User: One isoleucine on a strand of this PAAR domain-containing protein has several nanobody side chains gathered around it. How does changing the nanobody affect that site?

The target sequence: MIHTDEPIMARLGDITDHGGKIVEATPDLTDEGISIALDGHLVACPRCGGKYPIIASGRRRHNGKRIAYIGDITTCGATLVRA

The starting nanobody: QVQLQESGGGLVQAGGSLRLSCAASGSLSDILIMGWYRQAPGKEREFVAGILSSGSAFYADSVKGRFTISRDNAKNTVYLQMNSLKPEDTAVYYCAVIKLRSYYSDSDYLGLDIYWGQGTQVTVSS

Model: That is target I55, numbering each chain sequentially rather than by an antibody scheme. Binder L32, I33, I98 and L112 rest against it, while the binder's CDR3 loop hydrogen-bonds to target S57 and R59. All structures and binding outcomes here come from computation, not experiment. Each variant is compared with the current lead, initially the starting nanobody.

User: What does F58L/L112K do? Binder F58 in CDR2 touches target T75, and L112 in CDR3 touches target I55, S57 and I73.

Model: It is predicted to impair binding. The pose shifts, L58 meets target P53, and K112 forms a salt bridge with target D72 but leaves I55 and S57. The charge pair may not repay the lost packing, though neither swap is isolated.

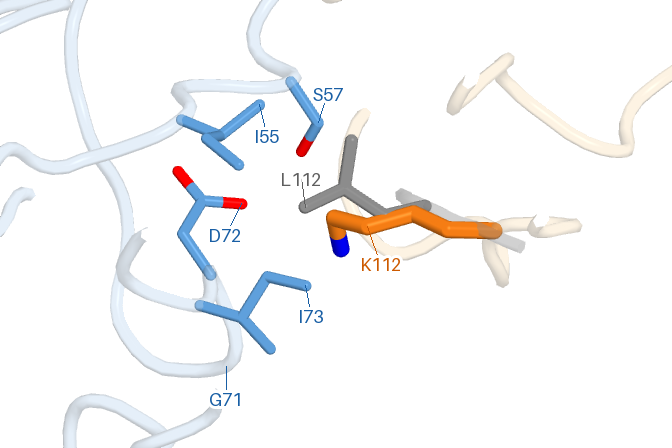
L112K near target I55, D72 and I73, with the old side chain gray, the new one orange and target residues blue. Here and below, any dashes link polar atoms that lie close in one sampled model; some don't hold up in repeat predictions, and the text doesn't count them.

User: And L112F, putting a ring against the same three target residues?

Model: Computed binding goes down. F112 adds target A56 and D72, but binder L110 loses its packing on target S57 and G58, and binder S107 its hydrogen bond to target R59. The ring probably displaces the neighboring loop.

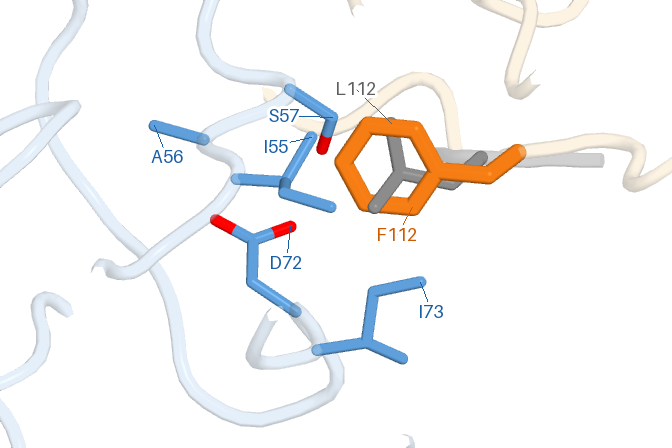
L112F beside target I55, A56, S57, D72 and I73.

User: Binder D108 in CDR3 pairs backbones with target R59, touches Y69 and forms a salt bridge with R60. What about D108P?

Model: That gives a predicted loss. P108 keeps the backbone bond and Y69 and adds target P7, but cannot form the salt bridge. Losing the charge or stiffening the loop could be responsible.

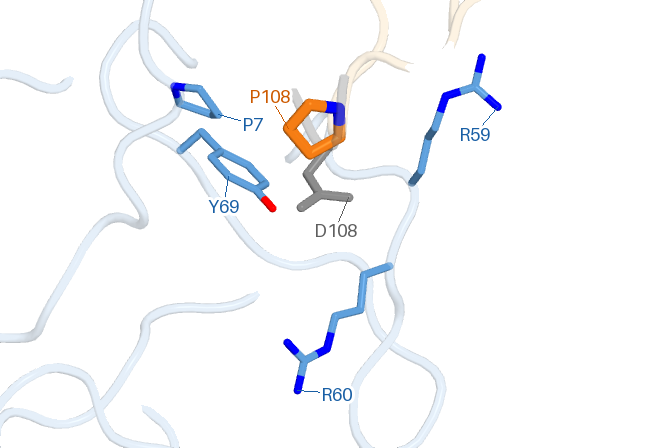
D108P with target P7, R59, R60 and Y69.

User: How does L112W fare where leucine meets target I55, S57 and I73?

Model: It is predicted to impair binding sharply, and no reliable pose emerges. Together with the phenylalanine result, this suggests limited room for rings.

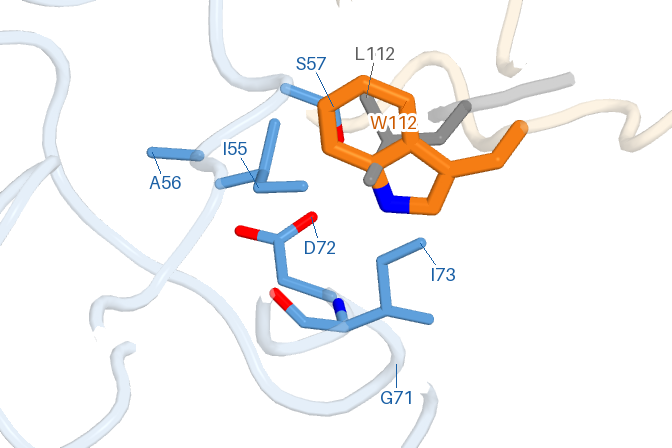
L112W near target I55, S57, D72 and I73.

User: L100Y/D106L changes two CDR3 residues. L100 rests on target S57, and D106 only grazes target R59.

Model: The predicted loss is large. The model cannot place this variant with confidence, so contacts offer no explanation, and either swap could be the cause.

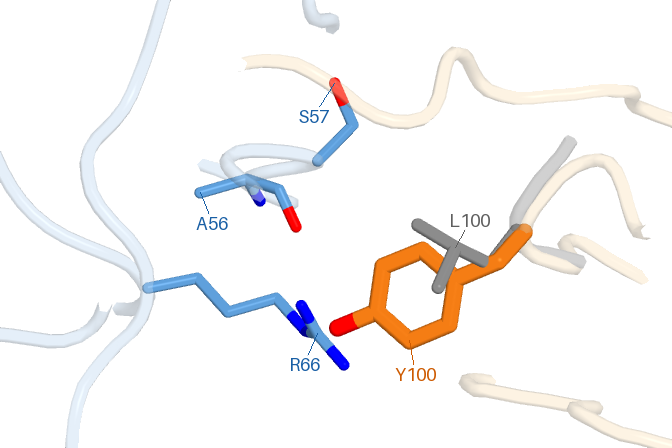
L100Y near target A56, S57 and R66, with the variant laid onto the earlier design's pose.

User: What about L28I/D108Y? L28 in CDR1 has no lasting target contact, while D108 holds target R59, R60 and Y69.

Model: Computed binding falls steeply, with no trustworthy pose. Replacing an interface acid with a bulky ring is the likelier cause, but L28I is not tested separately.

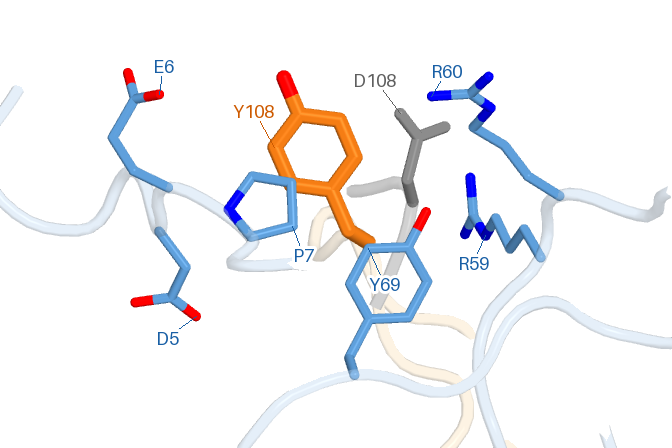
D108Y near target P7, R59, R60 and Y69.

User: D108N/Y109F changes that same aspartate and its neighbor, which lies against target P7, Y69 and G71.

Model: This is a large predicted loss, and the pose is uncertain. Both swaps nearly preserve shape, so the aspartate's charge, the tyrosine's hydroxyl or both may matter.

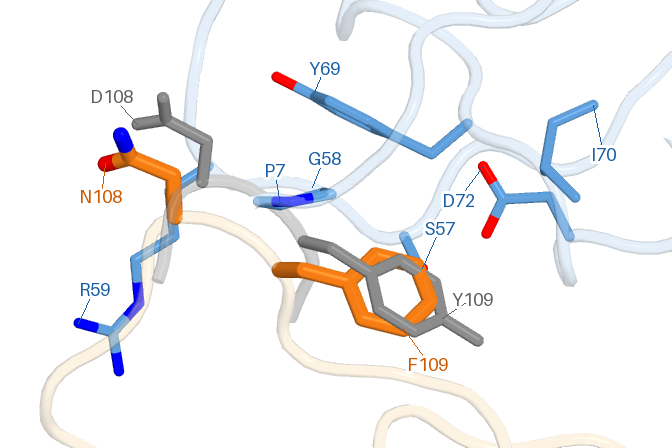
D108N/Y109F near target P7, R59, Y69 and D72.

User: Binder I98 in CDR3 leans on target I55. What happens with I98F?

Model: Computed binding goes down. F98 also reaches target I73, but binder L110 comes away from target S57 and G58. As at binder position 112, extra bulk seems to unsettle the loop.

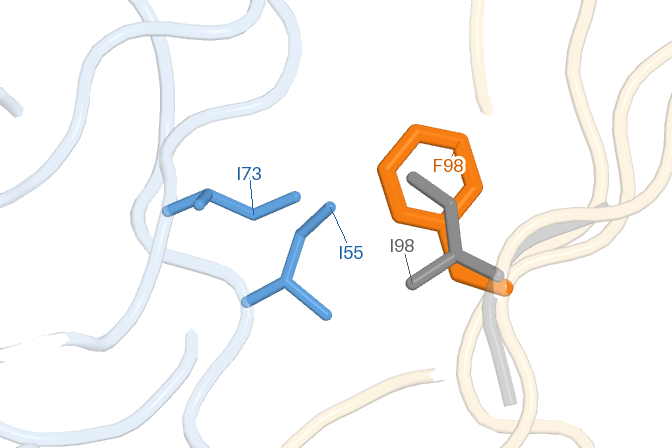
I98F beside target I55 and I73.

User: And I33Y/Y103G? I33 in CDR1 touches target I55, and Y103 in CDR3 makes no consistent contact.

Model: It is predicted to improve binding greatly and becomes the current lead. Y33 spans target I55 and T75, binder F58 moves from target T75 to P53, and G103 stays off the target. The ring may cover the surface better, or glycine may ease the loop's turn; their shares are unknown.

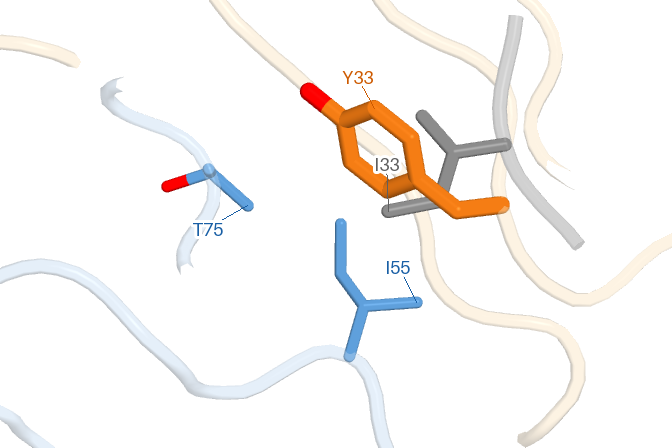
I33Y beside target I55 and T75.

User: Binder L52 in CDR2 only brushes target D39, G40, I54 and I55. What does L52M do?

Model: It brings a predicted gain and joins I33Y/Y103G in the current lead. M52 settles onto target I55, and binder L110 recovers packing on target S57 that the previous variant lacks. Methionine's longer, flexible chain probably reaches where branched leucine falls short.

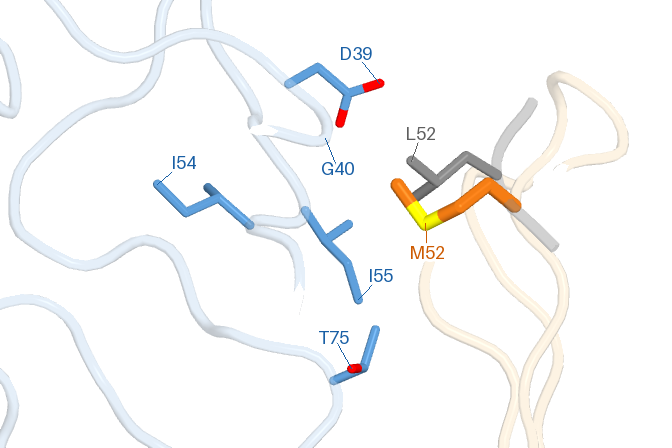
L52M with target D39, G40, I54 and I55.

User: What about D108P in this background, where D108 still engages target R59, R60 and Y69?

Model: Here the predicted loss is large. Proline again trades the salt bridge for target P7, while binder Y109 leaves target G71 and binder L110 stops packing on target S57 and G58. The disturbance appears to spread along the loop.

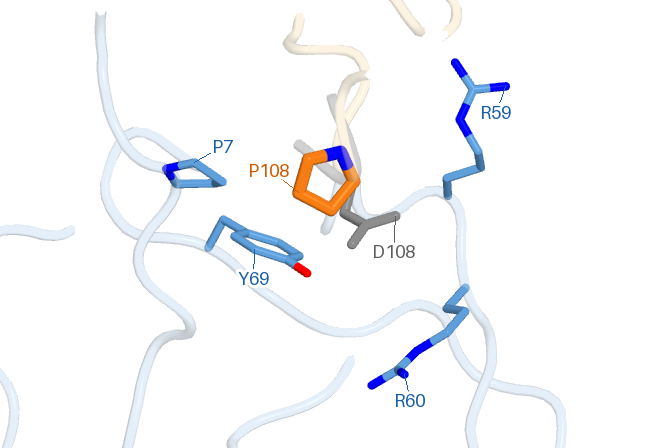
D108P among target P7, R59, R60 and Y69.

User: How about D106E/S107Y? D106 grazes target R59, and the backbone of S107 hydrogen-bonds to it.

Model: The pair is predicted to impair binding. Y107 lies against target E6 and P7 instead, and E106 makes no stable contact. Binder D108 loses its salt bridge and L110 its backbone pairing with target S57, so the new packing may pull the loop out of place.

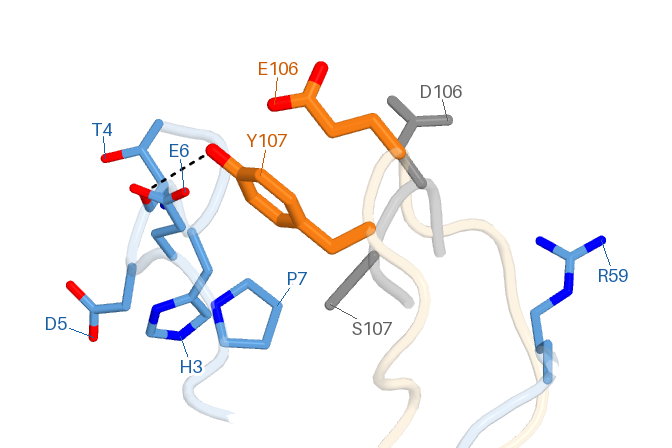
D106E/S107Y near target E6, P7 and R59.

User: Take F58E/D106A. Binder F58 now sits on target P53, with D106 at the fringe of target R59.

Model: Computed binding drops. E58 still touches P53, and A106 has no regular partner. A charge may suit that nonpolar proline poorly, but the contacts do not single out either swap.

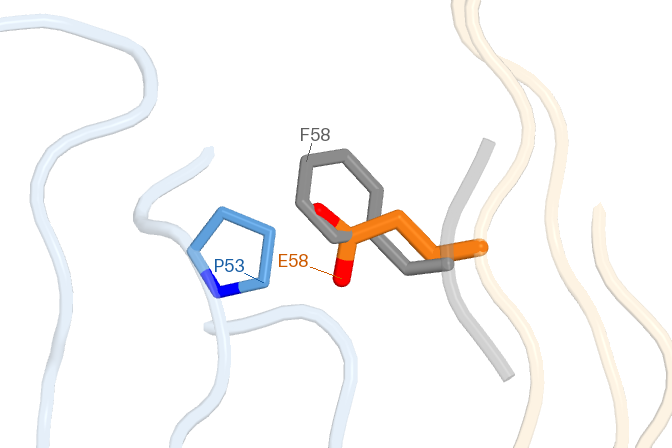
F58E beside target P53.

User: And F58Y, at that same contact with target P53?

Model: Predicted binding is essentially unchanged, so the current lead keeps phenylalanine. Y58 makes the same contact, and its hydroxyl apparently adds little.

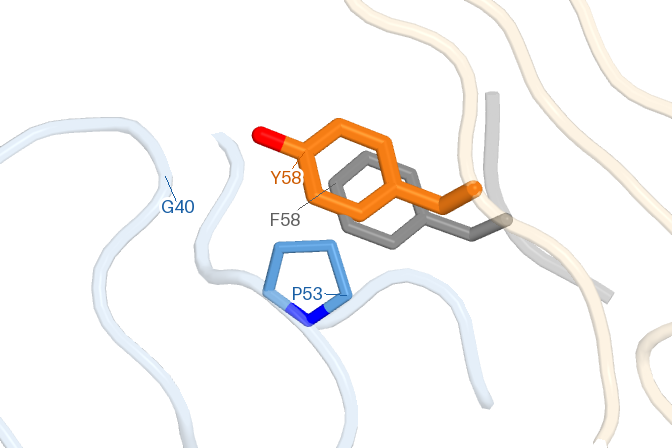
F58Y near target G40 and P53.

User: In CDR3, the backbone of G111 bonds to target S57, and I114 touches target I73. What comes of G111D/I114K?

Model: A large predicted loss. D111 loses the bond and merely skims target I2, while K114 leaves I73. Glycine may allow a backbone shape that aspartate resists, and lysine is a poor partner for isoleucine, so both could contribute.

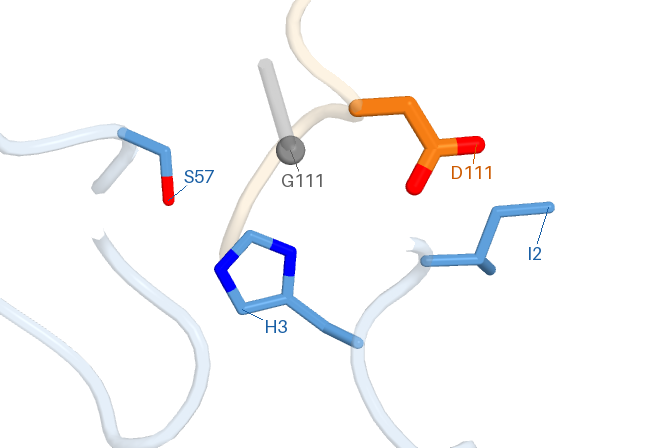
G111D near target I2, H3 and S57.

User: What about L32F/Y109D? L32 in CDR1 touches target I55, and Y109 now covers target Y69 and G71.

Model: Computed binding goes down sharply, and no dependable pose is found. Crowding at I55 or placing an acid near target D72 might explain it, but there are no contacts to check.

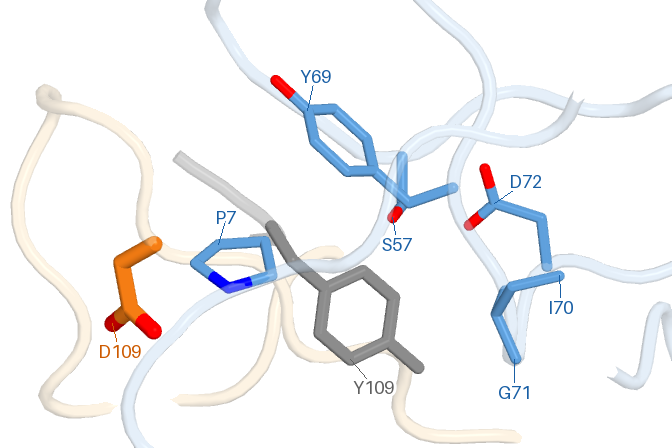
Y109D near target Y69, G71 and D72.

User: Consider L110F/I114A. L110 pairs backbones with target S57 and lies along S57, G58 and R59; I114 meets target I73.

Model: It is predicted to impair binding. F110 keeps the backbone pairing, but its packing moves to target R59 and R66, and A114 no longer reaches I73. Binder D108 also loses its salt bridge. The ring may shift the loop while alanine leaves a gap.

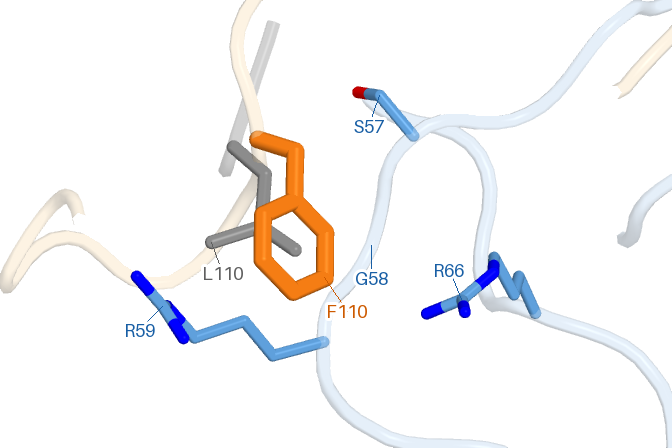
L110F with target S57, G58, R59 and R66.

User: And F58L/I98V? Binder F58 touches target P53, and I98 now touches both target I55 and I73.

Model: Computed binding goes up, and both swaps enter the current lead. L58 reaches target T75 as well as P53, while V98 keeps both isoleucines. Smaller nonpolar side chains may fit more comfortably, though the credit cannot be divided. The result also hints that L112K drives the earlier predicted loss with F58L, although the background differs.

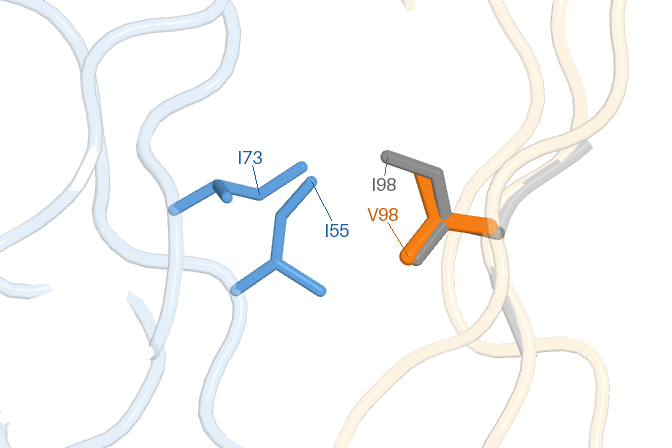
I98V beside target I55 and I73.

User: What does L110N/L112T do? L110 lies along target S57, G58 and R59, and L112 now meets target I55, S57, D72 and I73.

Model: It gives a predicted loss. N110 hydrogen-bonds to target R59 but gives up the backbone pairing with S57, and T112 scarcely reaches S57. Binder I114 also leaves target I73. One new polar bond probably cannot replace the packing of two leucines.

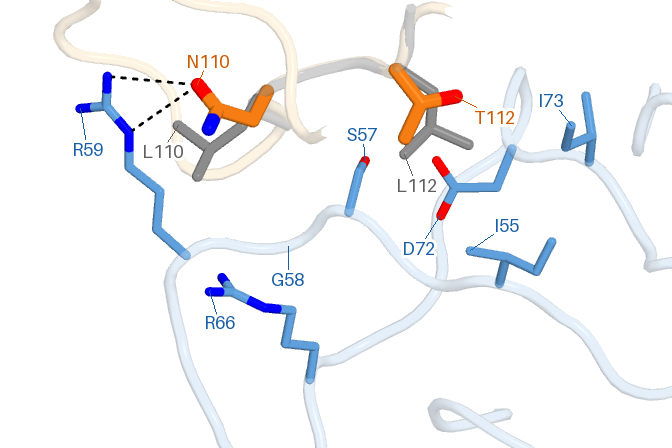
L110N/L112T near target I55, S57, R59 and I73.

User: Which design is best overall?

Model: The one carrying I33Y/L52M/F58L/I98V/Y103G. It has a confidently modelled interface and a large predicted gain over the start.

Its sequence: QVQLQESGGGLVQAGGSLRLSCAASGSLSDILYMGWYRQAPGKEREFVAGIMSSGSALYADSVKGRFTISRDNAKNTVYLQMNSLKPEDTAVYYCAVVKLRSGYSDSDYLGLDIYWGQGTQVTVSS

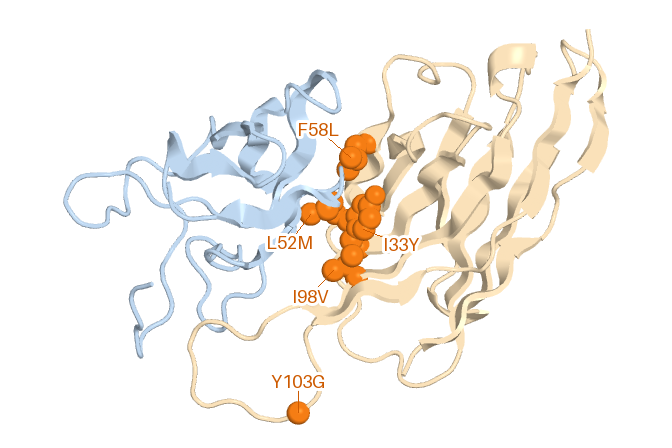
The whole final complex, with the target pale blue, the binder pale orange and side chains that differ from the start as orange spheres.

User: So what does this target want from a binder?

Model: The predictions favor fitted nonpolar cover over target I55 and I73, supplied by binder L32, Y33, M52, V98, L112 and I114. Methionine at 52 is the one predicted gain traced to a single swap. Tyrosine at 33, which arrives together with G103, extends the cover to target T75. Binder L58 meets target P53 and T75, and framework Y37 hydrogen-bonds to the T75 backbone.

They also favor preserving the CDR3 backbone bonds from binder S105, S107 and D108 to target R59, and from L110 and G111 to target S57, with Y109 against target Y69 and G71. Every variant that replaces D108 shows a predicted loss, although its salt bridge to target R60 is not a steady feature of the final model.

The predictions argue against larger rings at binder 98 and 112. Less directly, since those swaps come in pairs, they disfavor charged, polar or shortened side chains at 110, 112 and 114, and replacing Y109 or G111. Above all, they discourage new contacts that cost CDR3 its hold on target S57 through R59.